The target was a stress-response A/B barrel domain-containing protein from Salix.

Target sequence: MKGVVKHIVLAKFKEGVTKAEIEKLIKDYADLRNHIKQVKSFEWGTDVSIENLNQGFTHIFETTFATLEDRSAYVAHPDHVKFGTQLFPTLEKVIGIDFVPSPEP

Starting minibinder: SFKPTAEDLDMFHRMQALQMFQHWKLDGGYGDERKRRTFLRLMRQLLRGYIEEMKENGHEPTPSVMKLFSDILDEAENN

In silico complex, binder last:
Amino acid sequence: MKGVVKHIVLAKFKEGVTKAEIEKLIKDYADLRNHIKQVKSFEWGTDVSIENLNQGFTHIFETTFATLEDRSAYVAHPDHVKFGTQLFPTLEKVIGIDFVPSPEP
Amino acid sequence: SFKPTAEDLDMFHRMQALQMFQHWKLDGGYGDERKRRTFLRLMRQLLRGYIEEMKENGHEPTPSVMKLFSDILDEAENN
Repeated sequence: MKGVVKHIVLAKFKEGVTKAEIEKLIKDYADLRNHIKQVKSFEWGTDVSIENLNQGFTHIFETTFATLEDRSAYVAHPDHVKFGTQLFPTLEKVIGIDFVPSPEP
Repeated sequence: SFKPTAEDLDMFHRMQALQMFQHWKLDGGYGDERKRRTFLRLMRQLLRGYIEEMKENGHEPTPSVMKLFSDILDEAENN
């Protein structure tokens, strides 16, 4: 069974990173799909939770792929690597989780 | 103001290399020639990116990170 692969990044930016810098990083993140054909979709947002369980994370990013092979090609793609090296130093903390949606039990 | 340090670049690339290697193994990479060739190509691409980013930011590639890449590549090539 073919599954969609969902690549999830939760992030909290360091205090000294400005709003303008964050906006540029998000734009560059979104723009990766124009350079990396394996990207099926990309979405992002800021936390709007109300249960005090976000553990300080403020941003969520979702990139999807058709296959695990496509996800691996994305991770190794030069444009992704370069973007990652710009993004990673701006983060106070980050969680990355990849999953294939499970069928209902 | 978000120029990466050598330590940032080392940590990022080490994590990416190890994650790619672990996922290749879990996805039945051993004994699958097509998956091996694809993995080797992608891992070498990641290694080139590491070397380029280190140099662009005024750093020499770190020996322990270079050894990690070399060990992963050797393991995948021979299995």

All structures and binding outcomes described here were computed predictions, and none was measured.

The first candidate, F2Q+D8S+F12V+E53R, was predicted to bind far less strongly than the starting design, which remained the parent. In the parent, binder F2 lay against target E21 and T90, D8 against target P89, and F12 across target G84, T85 and F88, while E53 formed a salt bridge with target K82. The candidate could not be placed reliably. Losing aromatic surface and putting a positive charge near a lysine were both plausible costs.

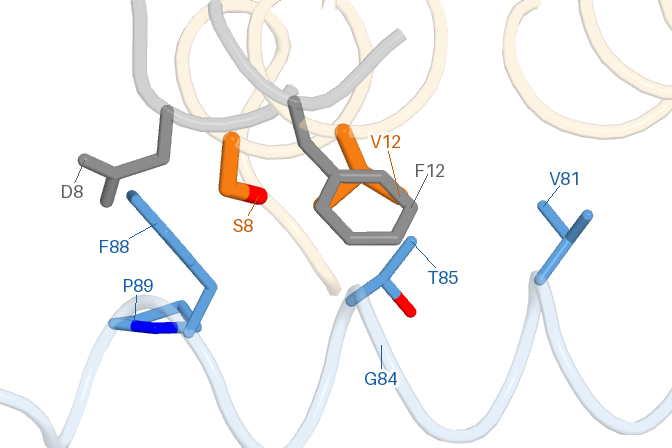
F12V and D8S near target G84, T85, F88 and P89, with old side chains in gray, new ones in orange and target residues in blue. Only one of the repeated predictions is pictured each time, with dashes for its possible hydrogen bonds; the text follows the consensus of the predictions, so the two can differ.

By the model's reckoning, L42V was a weaker binder than the parent, and it was dropped. L42, on the binder's second helix, had rested on target S72, A73 and A76. The valine's contacts were uncertain, but its shorter side chain may have failed to reach these small residues.

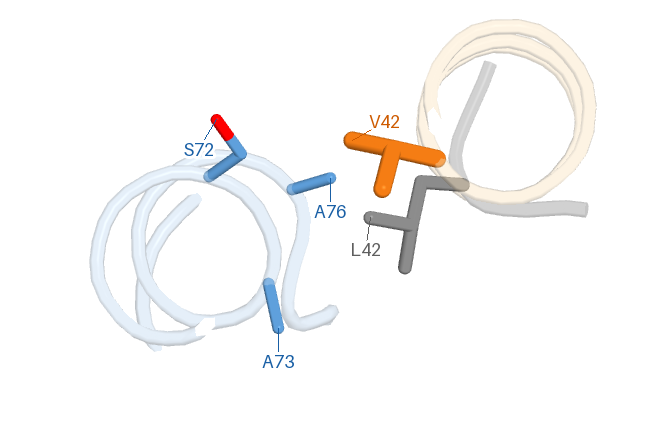
L42V beside target S72, A73 and A76.

With F2K+L9N+M11I+T38D, the binder was expected to bind worse, so the parent stayed. Besides replacing F2, this changed the residues facing target T85 (L9), F88 (M11) and E69 (T38). No dependable complex emerged. Aspartate near target E69 could have been repulsive, though no mutation could be singled out.

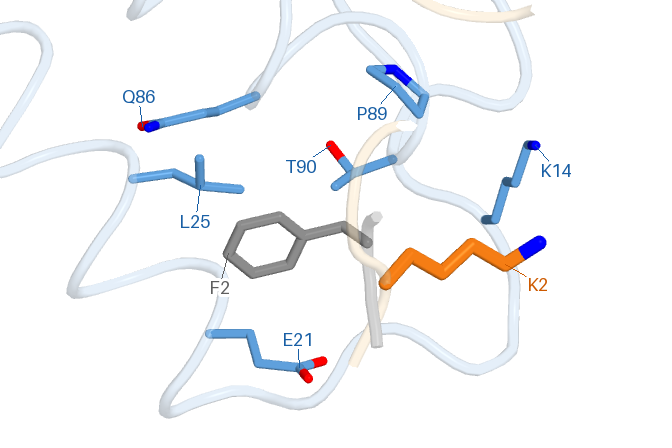
F2K with target E21, L25, P89 and T90.

Predicted binding after S1D+F2R+F12H+H13N was far worse than the parent's. Binder S1 had only grazed target E21, and H13 had leaned on target V81. The new arrangement was unresolved, but exchanging both F2 and F12 for polar residues probably removed useful hydrophobic surface. The candidate was discarded.

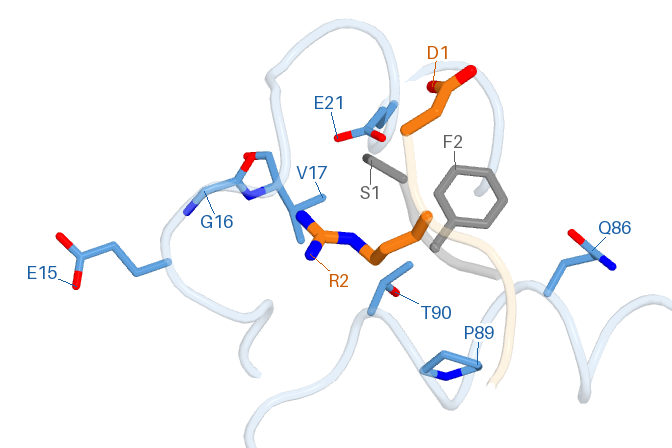
F2R and S1D near target E21, P89 and T90.

For E56D, the computed binding outlook was likely neutral, and E56 was retained. The glutamate had formed a salt bridge with target K82, whereas aspartate, one methylene shorter, held no lasting contact. That bridge seemed dispensable, perhaps because binder E53 also paired with the same lysine.

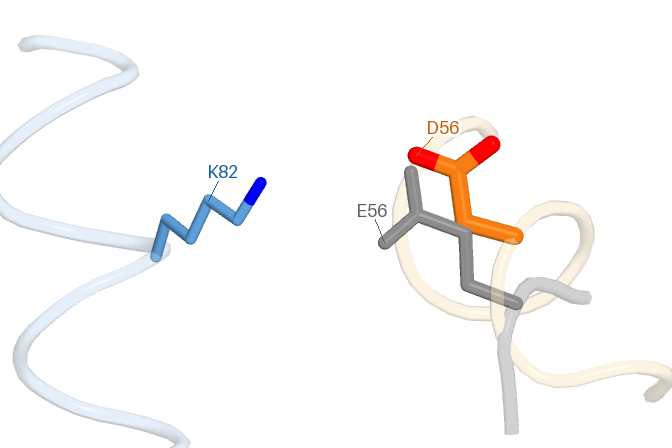
E56D beside target K82.

When P4Q+F12V+T38N+L42V was applied, modelled binding went down sharply, and the set was dropped. Binder P4 had only skimmed target T85 and P89, and T38 had met target E69. Without a trustworthy pose, the valines were the main suspects: both shortened well-engaged side chains, and L42V had already been unfavorable alone.

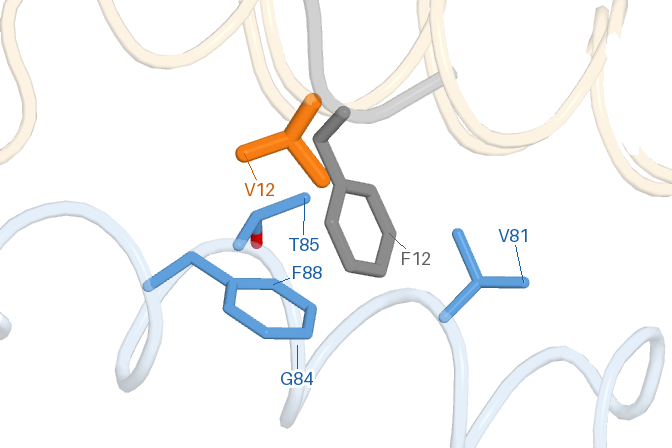
F12V with target V81, G84, T85 and F88.

The S1Q candidate was predicted to bind about as strongly as the parent and was not adopted. Serine and glutamine alike made only glancing contact with target E21. Elsewhere, the hydrogen bond from binder E53 to target T85 disappeared at no evident cost.

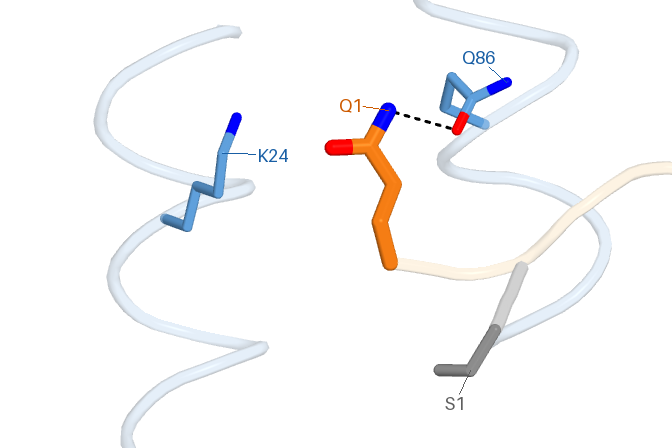
S1Q near target K24 and Q86, with the old binder laid onto the new pose.

The model rated F2I+L42V+L46R+E53V a much weaker binder than the parent, which was kept. Binder L46 had sat at the edge of target A76 and V81, an unpromising place for a charged arginine. Valine could replace neither E53's salt bridge to target K82 nor its hydrogen bond to target T85. These explanations remained inferences, since the candidate had no reliable placement.

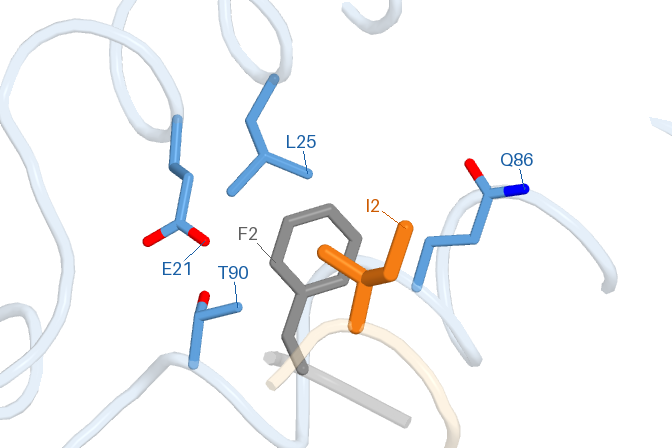
F2I among target E21, L25, Q86 and T90.

With Q16E, the binder was expected to bind far better, and this candidate became the parent. Q16, on the first helix, had only brushed target V75 and H80, while E16 settled against V75. Further along, binder Q19 gained a hydrogen bond to target R71, and H23 gained packing and a hydrogen bond with target D98, although Q45 lost contact with target P78. Glutamate is nearly the size of glutamine and made no salt bridge here, so the benefit may have come from better seating of the helix.

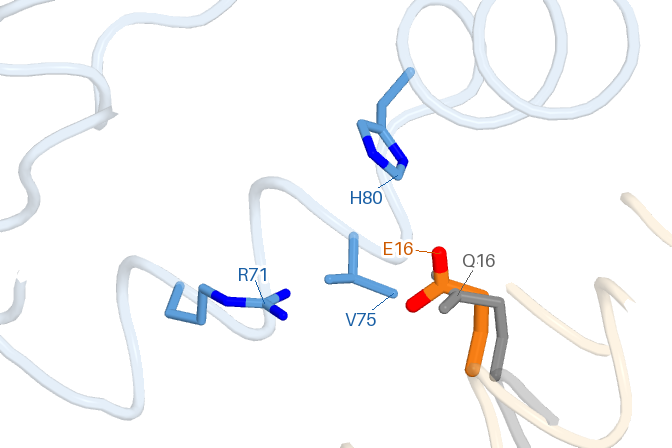
Q16E with target R71, V75 and H80.

Computed binding after P4L+E16W+Q45V+L46I was far worse than that of the new parent, which stayed. Binder E16 had contacted target V75, and both Q45 and L46 had rested on target A76. The pose became uncertain. Tryptophan may have crowded the interface, and the adjacent beta-branched residues may have suited the second helix poorly.

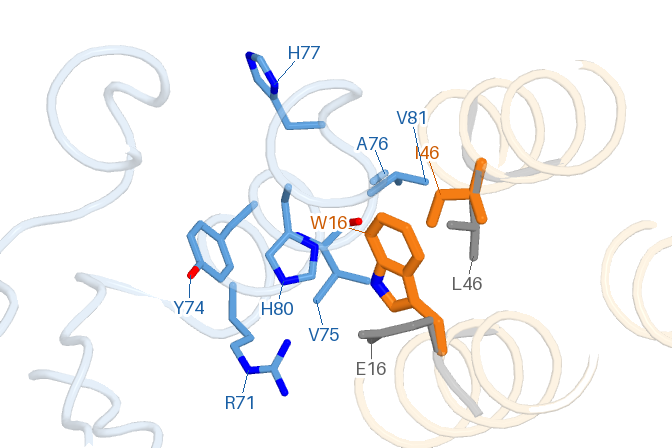
E16W and L46I near target V75, A76 and H80, with the candidate laid onto the parent's pose.

For F12L+R34K+Q45I+L46Y, the predicted outlook was strongly negative, and nothing was carried forward. In the parent, F12 spanned target V81, G84, T85 and F88, and R34 formed a salt bridge with target E69. The new contacts could not be established. Keeping hydrophobicity at position 12 and charge at 34 did not rescue a set that also reshaped two side chains over target A76.

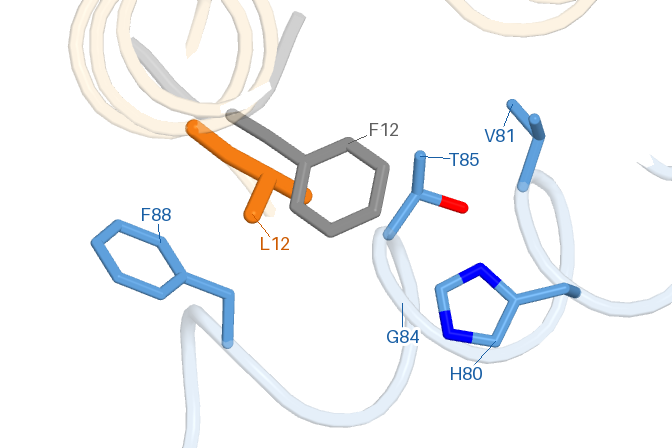
F12L beside target V81, G84, T85 and F88.

When E16W was applied alone, modelled binding fell steeply, so E16 stayed. The glutamate had fitted against target V75, but the tryptophan candidate found no convincing placement, possibly because the indole was too bulky. This mutation could have been enough to explain the loss in the earlier set containing it.

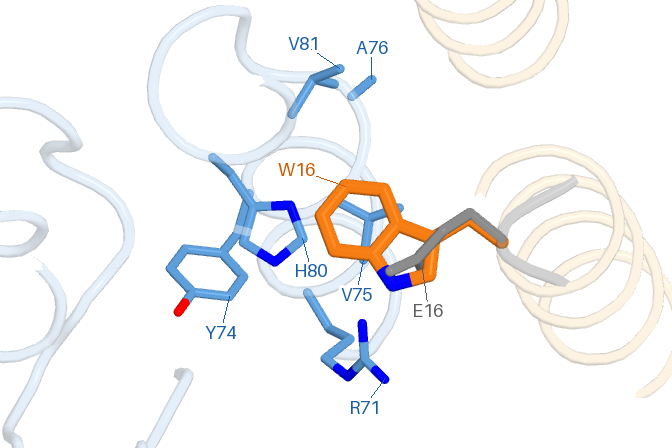
E16W near target R71, Y74, V75 and H80, with the candidate laid onto the parent's pose.

The M11E candidate was predicted to bind far less strongly and was set aside. Glutamate still touched target F88, but a carboxylate was probably a poorer partner for that ring than nonpolar methionine. Binder T38 gained a hydrogen bond to target E69, while Q19 lost its bond to target R71, M20 its contact with target S72, and H23 its contact with target L68.

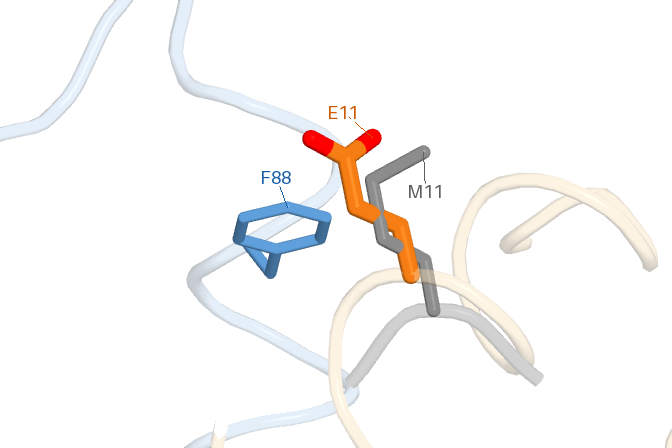
M11E beside target F88.

By the model's reckoning, S1Q on the Q16E parent gave a much weaker binder, and it was not kept. The terminal residue's faint contact moved from target E21 to K24. Binder Q45 gained a hydrogen bond to the backbone of target A76, but binder E16, Q19 and M20 lost their respective interactions with target V75, R71 and S72. The local change did little to explain why a previously neutral mutation now cost so much.

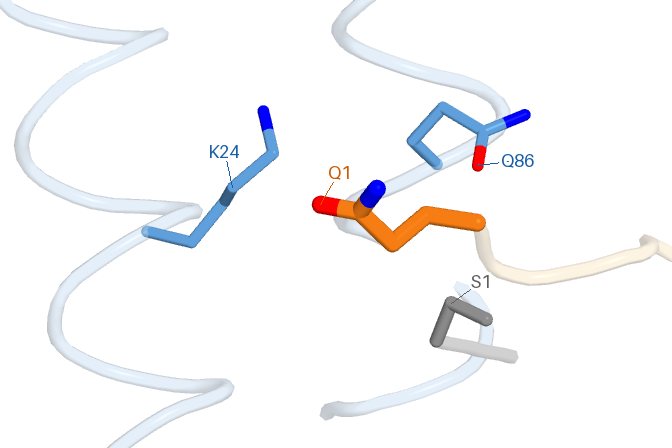
S1Q with target K24 and Q86, with the old binder superposed on the new pose.

With S64K, the binder was expected to bind far worse, and the parent stood. Neither residue at this third-helix position engaged the target consistently, so direct contacts offered no explanation. The same E16, Q19 and M20 interactions vanished, while hydrogen bonds appeared from binder H23 to target R71 and from Q45 to the target A76 backbone, suggesting a shifted pose.

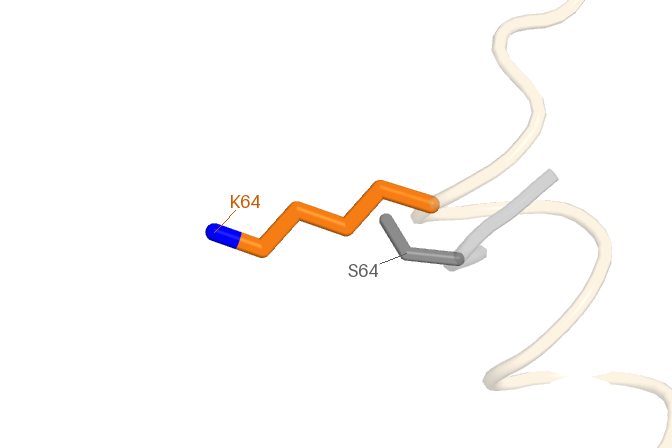
S64K, with no target residue close enough to be drawn.

Predicted binding after R34E was far worse than the parent's, so R34 was retained. The charge reversal removed the salt bridge to target E69 and left E34 without a stable partner, and binder H23 also lost contact with target R71. The acidic target residue appeared to favor a positive neighbor.

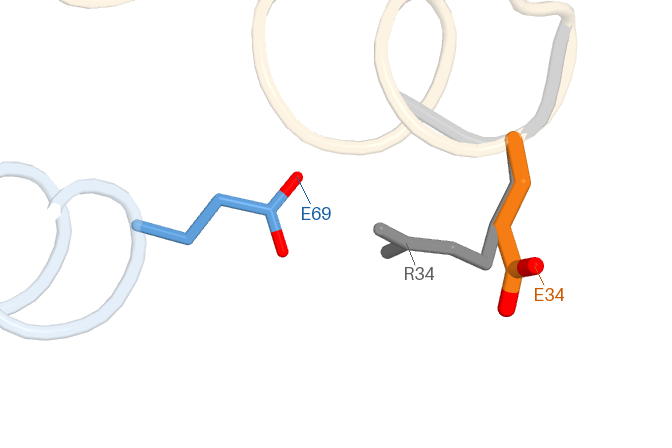
R34E beside target E69.

For S1Q+H13F+H23D+T38N, the computed outlook was likely positive, and the candidate became the parent. Binder F13 kept histidine's contact with target V81 and extended to T85. H23 had touched target L68, R71 and D98 and hydrogen-bonded to the last; D23 instead formed a salt bridge with target R71, though it sat near the like charge of D98. N38 replaced threonine's packing against target E69 with a hydrogen bond, and Q1 remained marginal at target E21. The added nonpolar contact and new polar pairings plausibly helped, but their shares could not be separated.

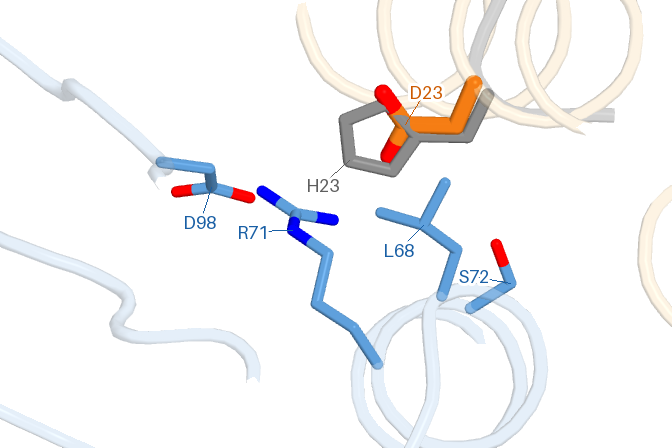
H23D among target L68, R71, S72 and D98.

When F12V+E16N+D23I+N38F was applied, modelled binding dropped heavily, and the set was rejected. V12 reached target F88 but no longer G84 or T85, while N16 still met target V75. I23 gave up the salt bridge to target R71, and F38 lay against target E69 without a hydrogen bond. Binder M20 and D27 also lost contact with target S72 and L68, respectively. A new bond from Q45 to the target A76 backbone, and separation of D27 from the like-charged target E69, apparently could not compensate.

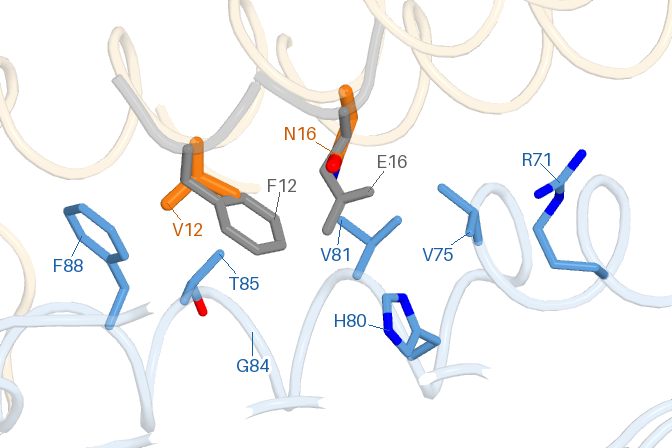
F12V and E16N with target V75, G84, T85 and F88.

The L9I candidate was predicted to bind less strongly, and L9 stayed. Leucine had rested on target T85, whereas isoleucine made no persistent contact, probably because branching nearer the backbone changed its reach. Binder D27 no longer sat close to target E69, but any relief of repulsion seemed insufficient.

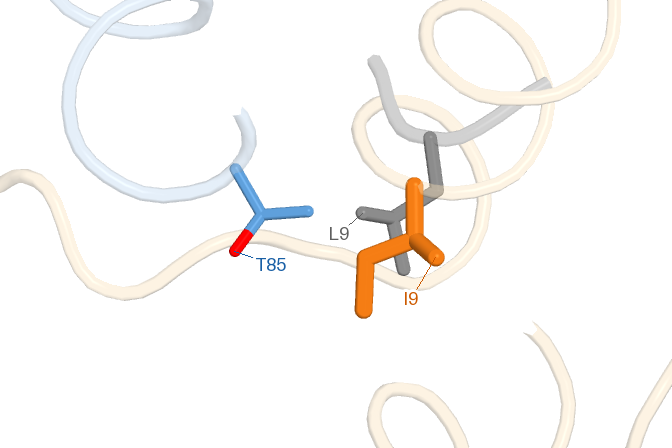
L9I beside target T85.

The best design overall was S1Q+H13F+Q16E+H23D+T38N, which had a confidently modelled interface and was predicted to bind far better than the start.

Final sequence: QFKPTAEDLDMFFRMEALQMFQDWKLDGGYGDERKRRNFLRLMRQLLRGYIEEMKENGHEPTPSVMKLFSDILDEAENN

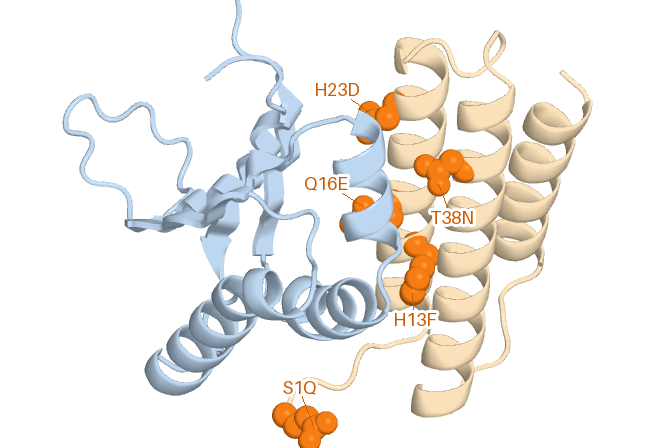
The final complex, with the target in pale blue, the binder in pale orange and side chains that differ from the start as orange spheres.

Taken together, the predictions favored a binder that covered the target's V81 to T90 stretch with well-fitting hydrophobic side chains. Binder F2, L9, M11, F12 and F13 supplied that surface. Single mutations supported leucine over isoleucine at 9 and methionine over glutamate at 11. Every candidate replacing F2 or F12 lost ground, though always alongside other changes. Over target S72 to A76, where binder M20, Q45 and L46 also lay, the model preferred leucine to valine at 42 and strongly preferred glutamate to glutamine or tryptophan at 16.

Around this surface, the predictions favored complementary polar partners: binder R34 for target E69 and, with support only from combined mutations, N38 for target E69, D23 for target R71 and E53 for target K82. Binder E56 tolerated shortening. The changes to avoid were trimming the hydrophobic contacts, placing a charge against target F88, adding a bulky ring at 16 and reversing the charge at 34. Even binder positions 1 and 64, with little or no target contact, could not be assumed free to vary.